# A minibinder against a GNAT family N-acetyltransferase

Target, a GNAT family N-acetyltransferase from the Terrabacteria group: MRHLGPDEWQIFRDVRLAALKESPHAFGSTWEHEQGRTEDEWRNAVVTRTRFVAESDGQAIGMASVGDTGSGRAGSVTSFWVHPRARGKGVGDALLLATVETARAAGYDELLLWVVEDNAHAQKLYDRHGFTRTGATQLVRPGDDRLEYEMSRTL

Starting binder: MVERYRRKLEKMKKVLGEIHSDLFDKLEKMLDEWEKKGPEGLSPEFLKELKKYMDELQLKYKEQQ

A model of the two together, with the target as the first chain:
Amino acid sequence: MRHLGPDEWQIFRDVRLAALKESPHAFGSTWEHEQGRTEDEWRNAVVTRTRFVAESDGQAIGMASVGDTGSGRAGSVTSFWVHPRARGKGVGDALLLATVETARAAGYDELLLWVVEDNAHAQKLYDRHGFTRTGATQLVRPGDDRLEYEMSRTL
Amino acid sequence: MVERYRRKLEKMKKVLGEIHSDLFDKLEKMLDEWEKKGPEGLSPEFLKELKKYMDELQLKYKEQQ
């Protein structure tokens, strides 16, 4: 797992756009909205959270991000995605561990995430890493009828 | 009720920083009007517009996640 630096915005852009296109219902944003973002917007996006990528043969095959929820006490995992061809090979476990270790080092008391209601594979991954449902739900995005569930773990 | 929206706005502002400051200013003014008038003093048009701007902000927030 590799933490992306400020000048690696193109790597982040490429993996994020691939994820949005492959899994459009798993994200609150969309490929259509983000494909037109400027270089300056991507340069900002790569540093607004800690961005991890998993790479194979020089290509990003997964990503995960971690940052502040705005509470000062809890961090959150966002932008979690593994390329379909890399699934079931421990890439998701390694990405999640990197976010947990980063959140712990930052001094957060708790780590949160949202998972779409019908993503059983992601829910099982989160379960084995100590996450449990908080009971909170929300729409994946305004105007979408799909729900996502909040899960959390202590750090 | 208005305090839930203010708390949500404050958390999002902390995460987004000064990005979209005009949208935050608009929403804060709308929440000020809501607090001043109370729920019975708000028109259906006001409530629809508030939802529109809150949804827009939520989408901008999601883009940064």
């Amino acid at each position: 797992m590799r933490h992306l630096g400020p000048d690696e915005w193109q790597i982040f852009r490429d993996v994020r756009l691939a994820a949005l296109k492959e899994s459009p219902h798993a994200f609150g944003s969309t490929w259509e909205h983000e494909q037109g973002r400027t270089e300056d917007e991507w340069r900002n996006a790569v540093v607004t959270r800690t961005r991890f990528v998993a790479e194979s043969d020089g290509q990003a095959i997964g990503m995960a991000s971690v940052g502040d929820t705005g509470s000062g006490r809890a961090g959150s995992v966002t932008s979690f995605w593994v390329h379909p061809r890399a699934r079931g090979k421990g890439v998701g476990d390694a990405l999640l561990l990197a976010t947990v270790e980063t959140a712990r080092a930052a001094g957060y008391d708790e780590l949160l995430l949202w998972v779409v209601e019908d993503n059983a594979h992601a829910q099982k991954l989160y379960d084995r890493h100590g996450f449990t449902r908080t009971g909170a739900t929300q729409l994946v995005r305004p105007g979408d009828d799909r729900l996502e569930y909040e899960m959390s773990r202590t750090l | 009720m208005v305090e839930r929206y203010r708390r949500k706005l404050e958390k999002m502002k902390k995460v987004l920083g000064e990005i979209h400051s005009d949208l935050f200013d608009k929403l804060e003014k709308m929440l000020d009007e809501w607090e001043k008038k109370g729920p019975e003093g708000l028109s259906p048009e006001f409530l629809k517009e508030l939802k529109k701007y809150m949804d827009e902000l939520q989408l901008k927030y999601k883009e940064q996640q």

The binder has two helices and initially leans on its C-terminal end, where residues 62–65 meet target R16, G28, R37, R49, R51, T78, S79 and E148. Further back, helix 2 rests on target P142, while helix 1 touches target T69 and G70.

All structures and binding effects here are computed predictions, not laboratory measurements. Each trial modifies the parent sequence, the best design up to that point.

## The binder's C-terminal end

Trial 1 makes K14R+K62H+Q64A+Q65I. K14 lies against target G70, and K62 contacts target R16 and G28 and forms a salt bridge with E148. Q64 hydrogen-bonds to target R51, and Q65 to target R49, R51, T78 and S79. When these swaps are modeled, the complex is destabilized. No reliable pose emerges, so the cause cannot be traced.

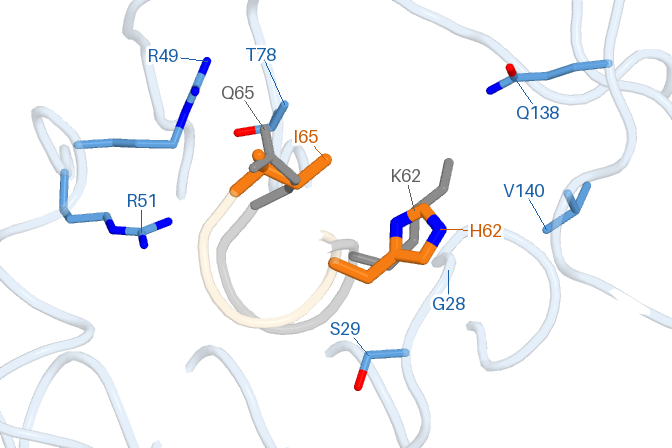
Q65I and K62H near target G28, R49, R51 and T78, with old side chains gray, new ones orange and target residues blue. Throughout, dashed lines are the polar contacts of just the one model drawn; the text goes by what most predictions agree on, which may be fewer bonds.

Trial 2, K62L+Q65E, replaces the same salt-bridging lysine and terminal glutamine. For this variant, binding probably deteriorates. Its placement is uncertain, although glutamate might seem a natural partner for the target's nearby arginines.

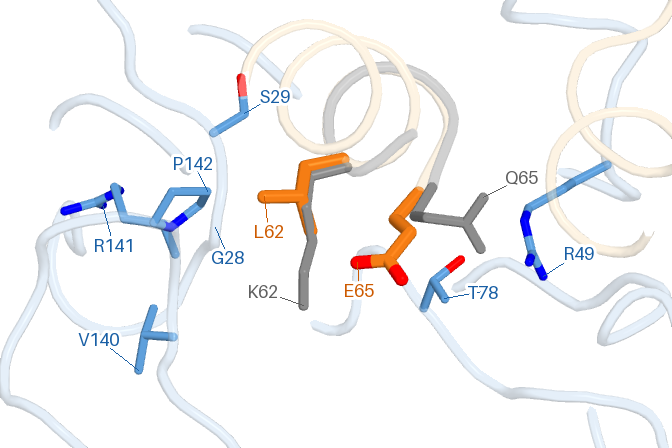
Q65E and K62L near target G28, S29, R49 and T78.

Trial 3 makes G17K+Q58W+K62Q. G17 has no steady contact, Q58 rests on target P142, and K62 pairs with target E148. The resulting binder is predicted to be comparable to the parent sequence, which is retained. W58 adds target Q138, while Q62 keeps the backbone bond to target R16 and adds S29 but loses the salt bridge. Gains and losses may cancel.

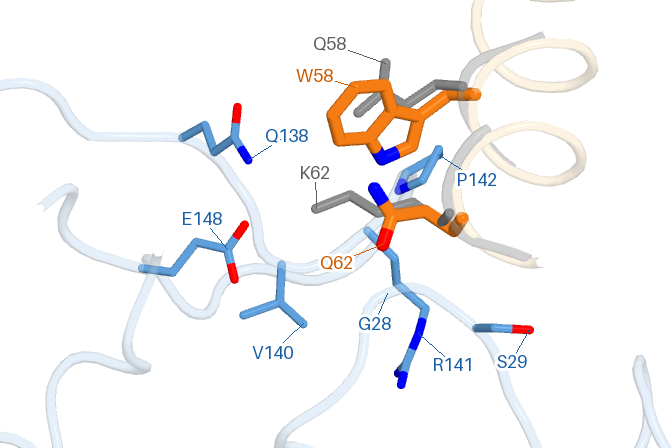
K62Q and Q58W near target G28, S29, Q138, P142 and E148.

Trial 4 makes K11H+Q65G. K11 grazes target T69 and G70, and Q65 sits against target T78. After these swaps, the predicted affinity is lower, and the binder has no well-defined position. Glycine removes the side chain and may loosen the terminus.

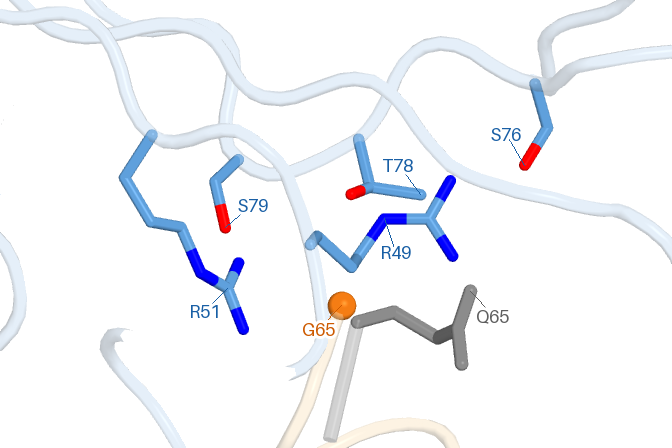
Q65G near target R49, R51, T78 and S79.

## The two helices and the target's T137–G143 segment

Trial 5 makes K8M+Q58W+E63S. K8 in helix 1 has no stable partner, Q58 touches target P142, and E63 bonds through its backbone to target R37. Once these swaps are made, the modeled interaction is greatly strengthened, and this variant becomes the parent sequence.

The binder shifts, giving up the contacts of K14 with target G70 and D55 with target P142. M8 lies against target L139, R141 and P142. W58 covers target Q138, R141 and P142 and hydrogen-bonds to the V140 backbone. S63 keeps the bond to target R37 and touches E34, while the unchanged R4 now engages target T137 and L139. Burying nonpolar surface with methionine and tryptophan plausibly helps, as may removing a negative charge beside target E34. Q58W brought no net gain in trial 3, so its value may depend on the accompanying swaps.

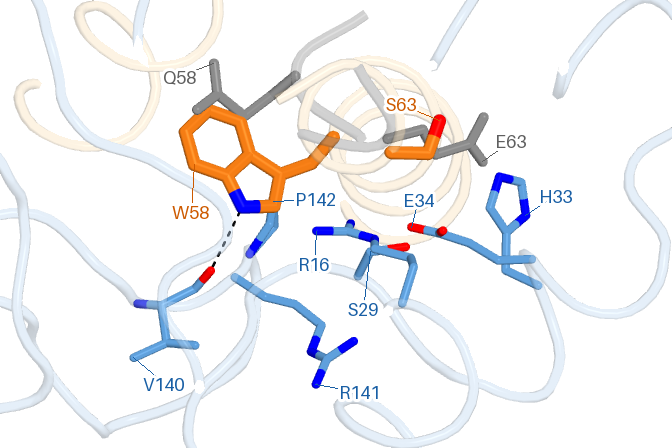
E63S and Q58W near target E34, V140, R141 and P142.

Trial 6 makes R4E+R7K+K11L+Q65N. R4 hydrogen-bonds to target T137, which R7 only brushes. K11 now bonds to target Q138, and Q65 still holds target R51, T78 and S79. This variant is expected to bind far more loosely, with no dependable pose. Glutamate and leucine side chains cannot donate the hydrogen bonds that R4 and K11 can, which may contribute.

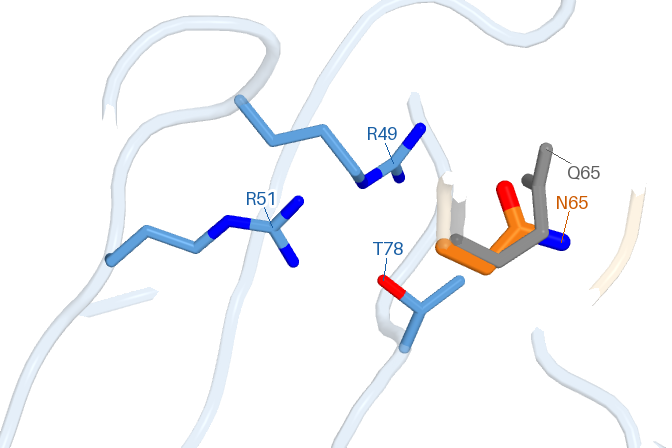
Q65N near target R49, R51 and T78.

Trial 7 makes R4L+Y5M+K51A. Beside R4 and its bonds to target T137, Y5 rests on target L139 and P142 and bonds to the G143 backbone. K51 skims target P142 and G143. When this set is modeled, the complex is severely destabilized. L4 hardly reaches the target, and M5 and A51 have no steady contacts, suggesting that nonpolar character cannot replace the reach and hydrogen bonding at the start of helix 1.

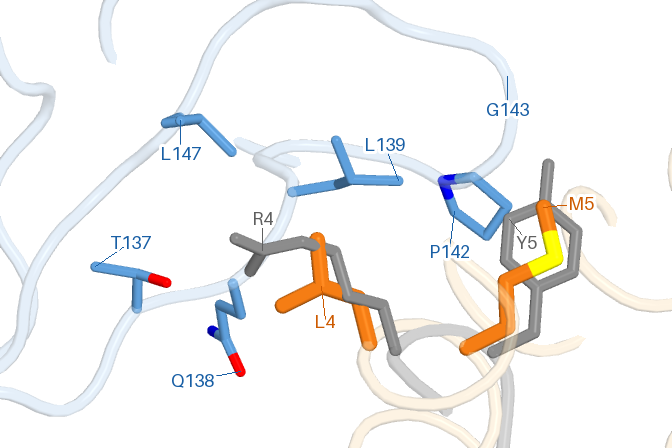
R4L and Y5M near target T137, L139, P142 and G143.

Trial 8, W58N+Q65K, replaces the tryptophan covering target Q138, R141 and P142 and the glutamine against target T78. For this variant, binding probably deteriorates sharply. The model settles on no clear arrangement. Asparagine offers much less packing surface, and lysine could be repelled by target R49 and R51.

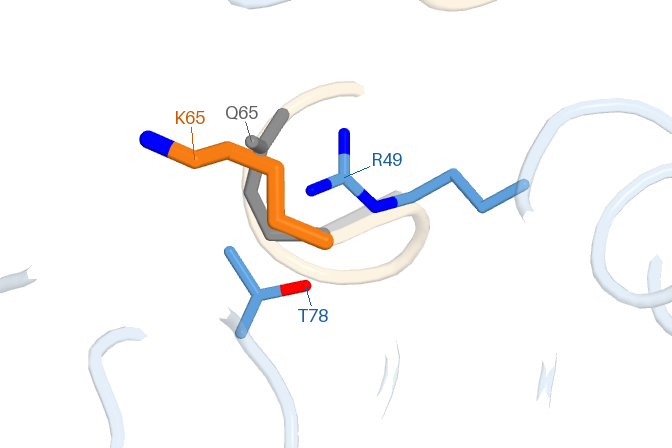
Q65K near target R49 and T78.

Trial 9, R4E+M8L, changes the arginine bonded to target T137 and the methionine against target L139, R141 and P142. This binder is predicted to be much weaker than the parent sequence and cannot be placed reliably. Charge reversal is a plausible cause, though branched leucine may also fit less well than flexible methionine.

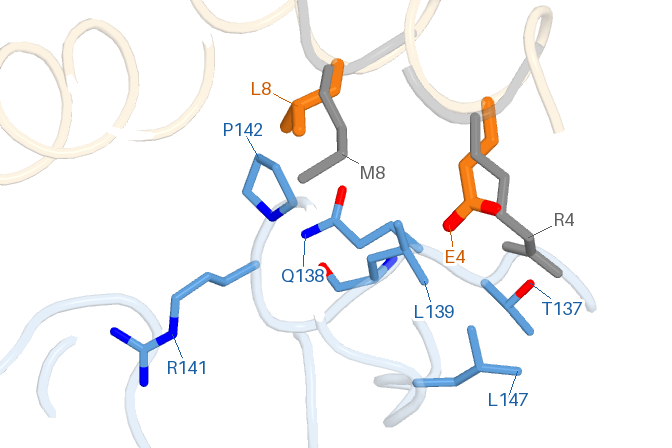
R4E and M8L near target T137, L139, R141 and P142, with the variant laid onto the earlier design's pose.

Trial 10 makes Y5M+M8Y+K51T+K62Y. Y5 and M8 share target L139 and P142, K51 lightly touches target P142, and K62 pairs with target E148. After these swaps, the computed affinity is far lower. The binding geometry is unresolved, leaving no contacts to explain the drop.

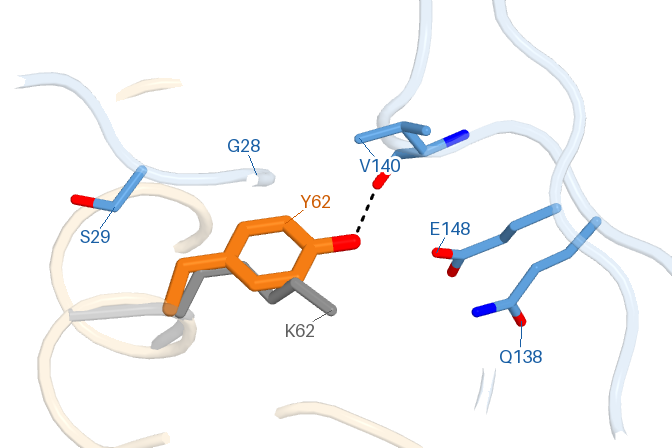
K62Y near target G28, S29 and E148.

## Helix 2 and the flanking contacts

Trial 11 makes M54Q+L59R. M54 lies on target P142, and L59 against target S29 and H33. Once both swaps are made, the predicted interaction is badly undermined, and no trustworthy pose remains. Both put polar groups where nonpolar side chains were packed, which probably makes burial more costly.

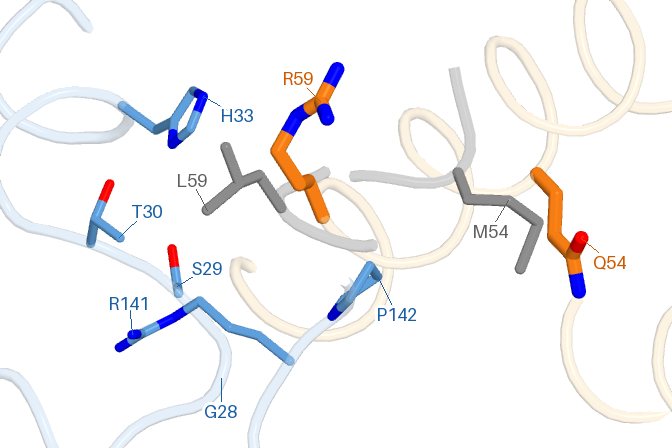
L59R and M54Q near target S29, H33 and P142.

Trial 12 makes M54I+Q64M+Q65W. M54 contacts target P142, Q64 now only grazes target T48, R49 and R51, and Q65 anchors the terminus at target R51, T78 and S79. This variant is expected to bind much more loosely. Local contacts survive, and W65 even packs against target R49, but R4 and Y5 lose their hydrogen bonds to target T137 and G143. The swaps may disturb the seating of distant helix 1.

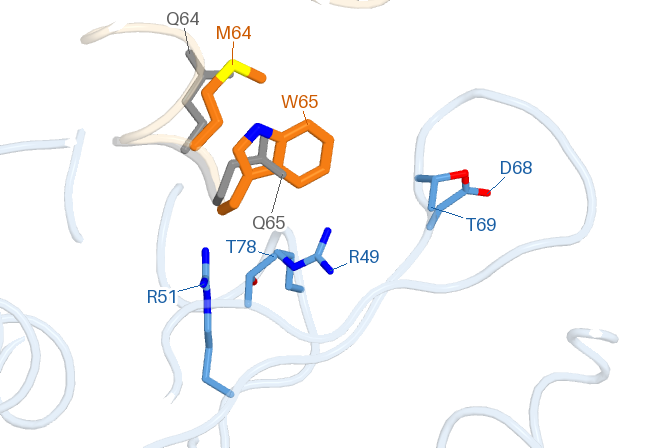
Q65W and Q64M near target R49, R51 and T78.

Trial 13, R4K+K11V, changes the residues bonded to target T137 and Q138. When it is modeled, the complex is destabilized. K4 keeps a bond to target T137 and touches L139 and L147, but misses the T137 backbone. V11 scarcely reaches target Q138. Either lost bond could matter, and retaining positive charge at position 4 does not protect this variant.

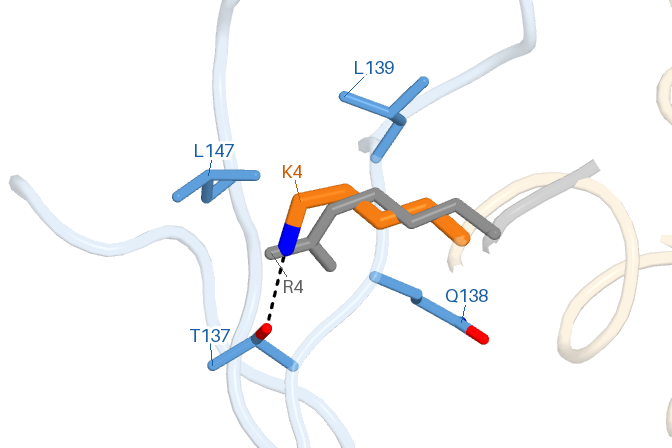
R4K near target T137, L139 and L147.

Trial 14 makes K62Q+Q64L. K62 contacts target R16, G28, S29 and E148, while Q64 is only marginally engaged. For this variant, binding probably improves, and it becomes the parent sequence. Q62 keeps all but the salt bridge. L64 nestles against target A45, and its backbone bonds to target T48 and R51. Leucine may seat the helix end more firmly, although neither swap is tested alone.

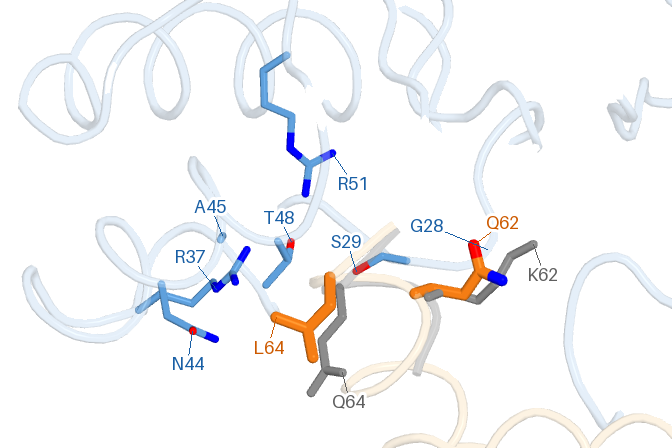
K62Q and Q64L near target G28, S29, A45, T48 and R51.

Trial 15 makes R4M+K51S+L59Q+Q65D. R4 bonds to target T137, K51 brushes target P142, L59 touches target S29, H33 and R141, and Q65 bonds to target R49, R51, T78 and S79. This binder is predicted to be far weaker than the parent sequence. M4 packs without hydrogen bonding, D65 stays bonded only to target R51, and L64 loses its backbone bonds. New contacts, including a bond from Q59 to target T30, apparently cannot offset weakening at both ends.

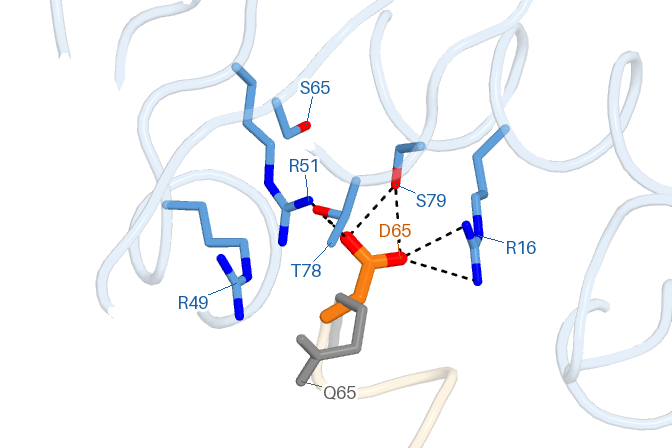
Q65D near target R49, R51, T78 and S79.

Trial 16 makes R7K+K11H. R7 has no lasting contact, whereas K11 bonds to target Q138. After these swaps, the expected affinity is lower. K7 remains unengaged, H11 just skims target W114 and Q138, and D55 loses a salt bridge with target R141. Histidine may be too short to replace lysine here.

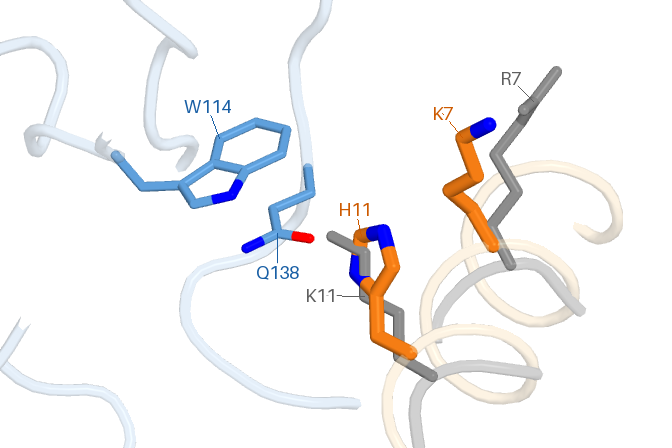
K11H and R7K near target W114 and Q138.

Trial 17 makes W58L+L59Q+Q62R. W58 engages target V140, R141 and P142, L59 touches target S29, H33 and R141, and Q62 meets target R16, G28 and S29. Once these swaps are made, the modeled interaction is greatly undermined. L58 disengages, Q59 keeps only target H33, and R62 touches target G28 and P142. The binder shifts, bringing K14 back to target G70 and breaking R4's bonds to target T137. Losing the large indole ring may be what unseats it.

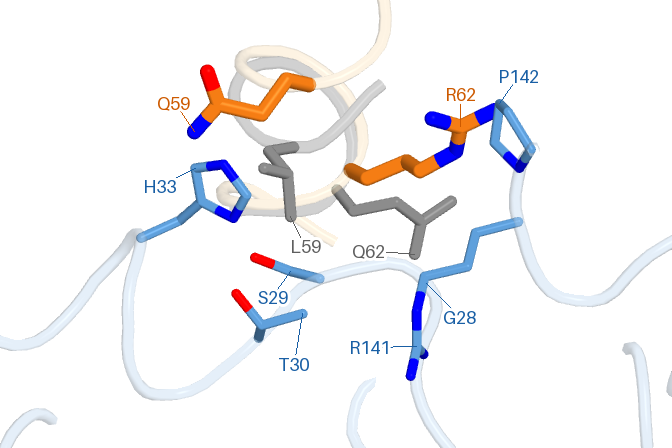
Q62R and L59Q near target G28, S29, H33 and P142.

Trial 18 makes G17K+K36R+K51T+D55E. G17 and K36 have no steady contacts, K51 grazes target P142 and G143, and D55 forms a salt bridge with target R141. This variant is predicted to bind more tightly and is carried forward. T51 settles onto target P142, and E55 packs against target R141 without the salt bridge. K17 and R36 stay unengaged. Closer packing could explain the gain, as could a steadier helix 1 without glycine.

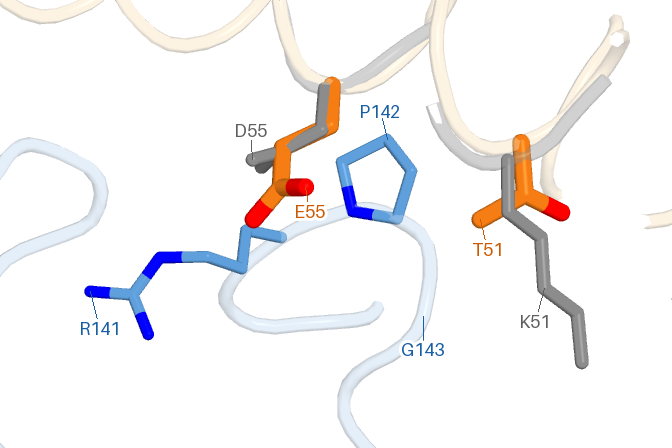
D55E and K51T near target R141, P142 and G143.

## What the target favors

The best design combines the swaps of trials 5, 14 and 18. It has a confidently modeled interface and is predicted to bind far better than the starting binder.

Final binder: MVERYRRMLEKMKKVLKEIHSDLFDKLEKMLDEWERKGPEGLSPEFLKELTKYMEELWLKYQSLQ

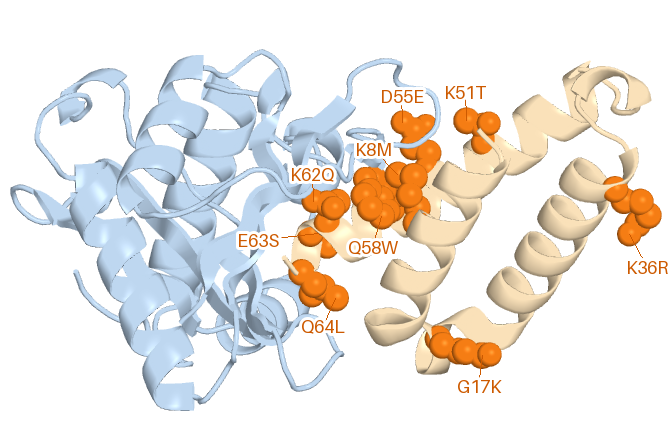
The whole final complex, with the target pale blue, the binder pale orange and side chains that differ from the start as orange spheres.

The predictions favor a binder that grips the target's T137–G143 segment with both helices. Binder M8, M54 and W58 supply nonpolar surface around target P142, with T51 and E55 packing alongside. Long hydrogen-bond donors, R4 and K11, reach target T137 and Q138, while aromatic Y5 and W58 both pack and bond to the target's backbone.

Toward the C terminus, the predictions favor leucines at binder positions 59 and 64, against target H33 and A45, and neutral polar residues at 62 and 63. Binder Q65 packs on target T78 and bonds through its backbone to target R49, R51, T78 and S79. The salt bridges to target E148 and R141 appear dispensable.

Because every trial combines swaps, the cautions for individual positions are inferences. The predictions argue against replacing binder R4, Y5, K11 or Q65, shrinking W58, or making M54 or L59 polar.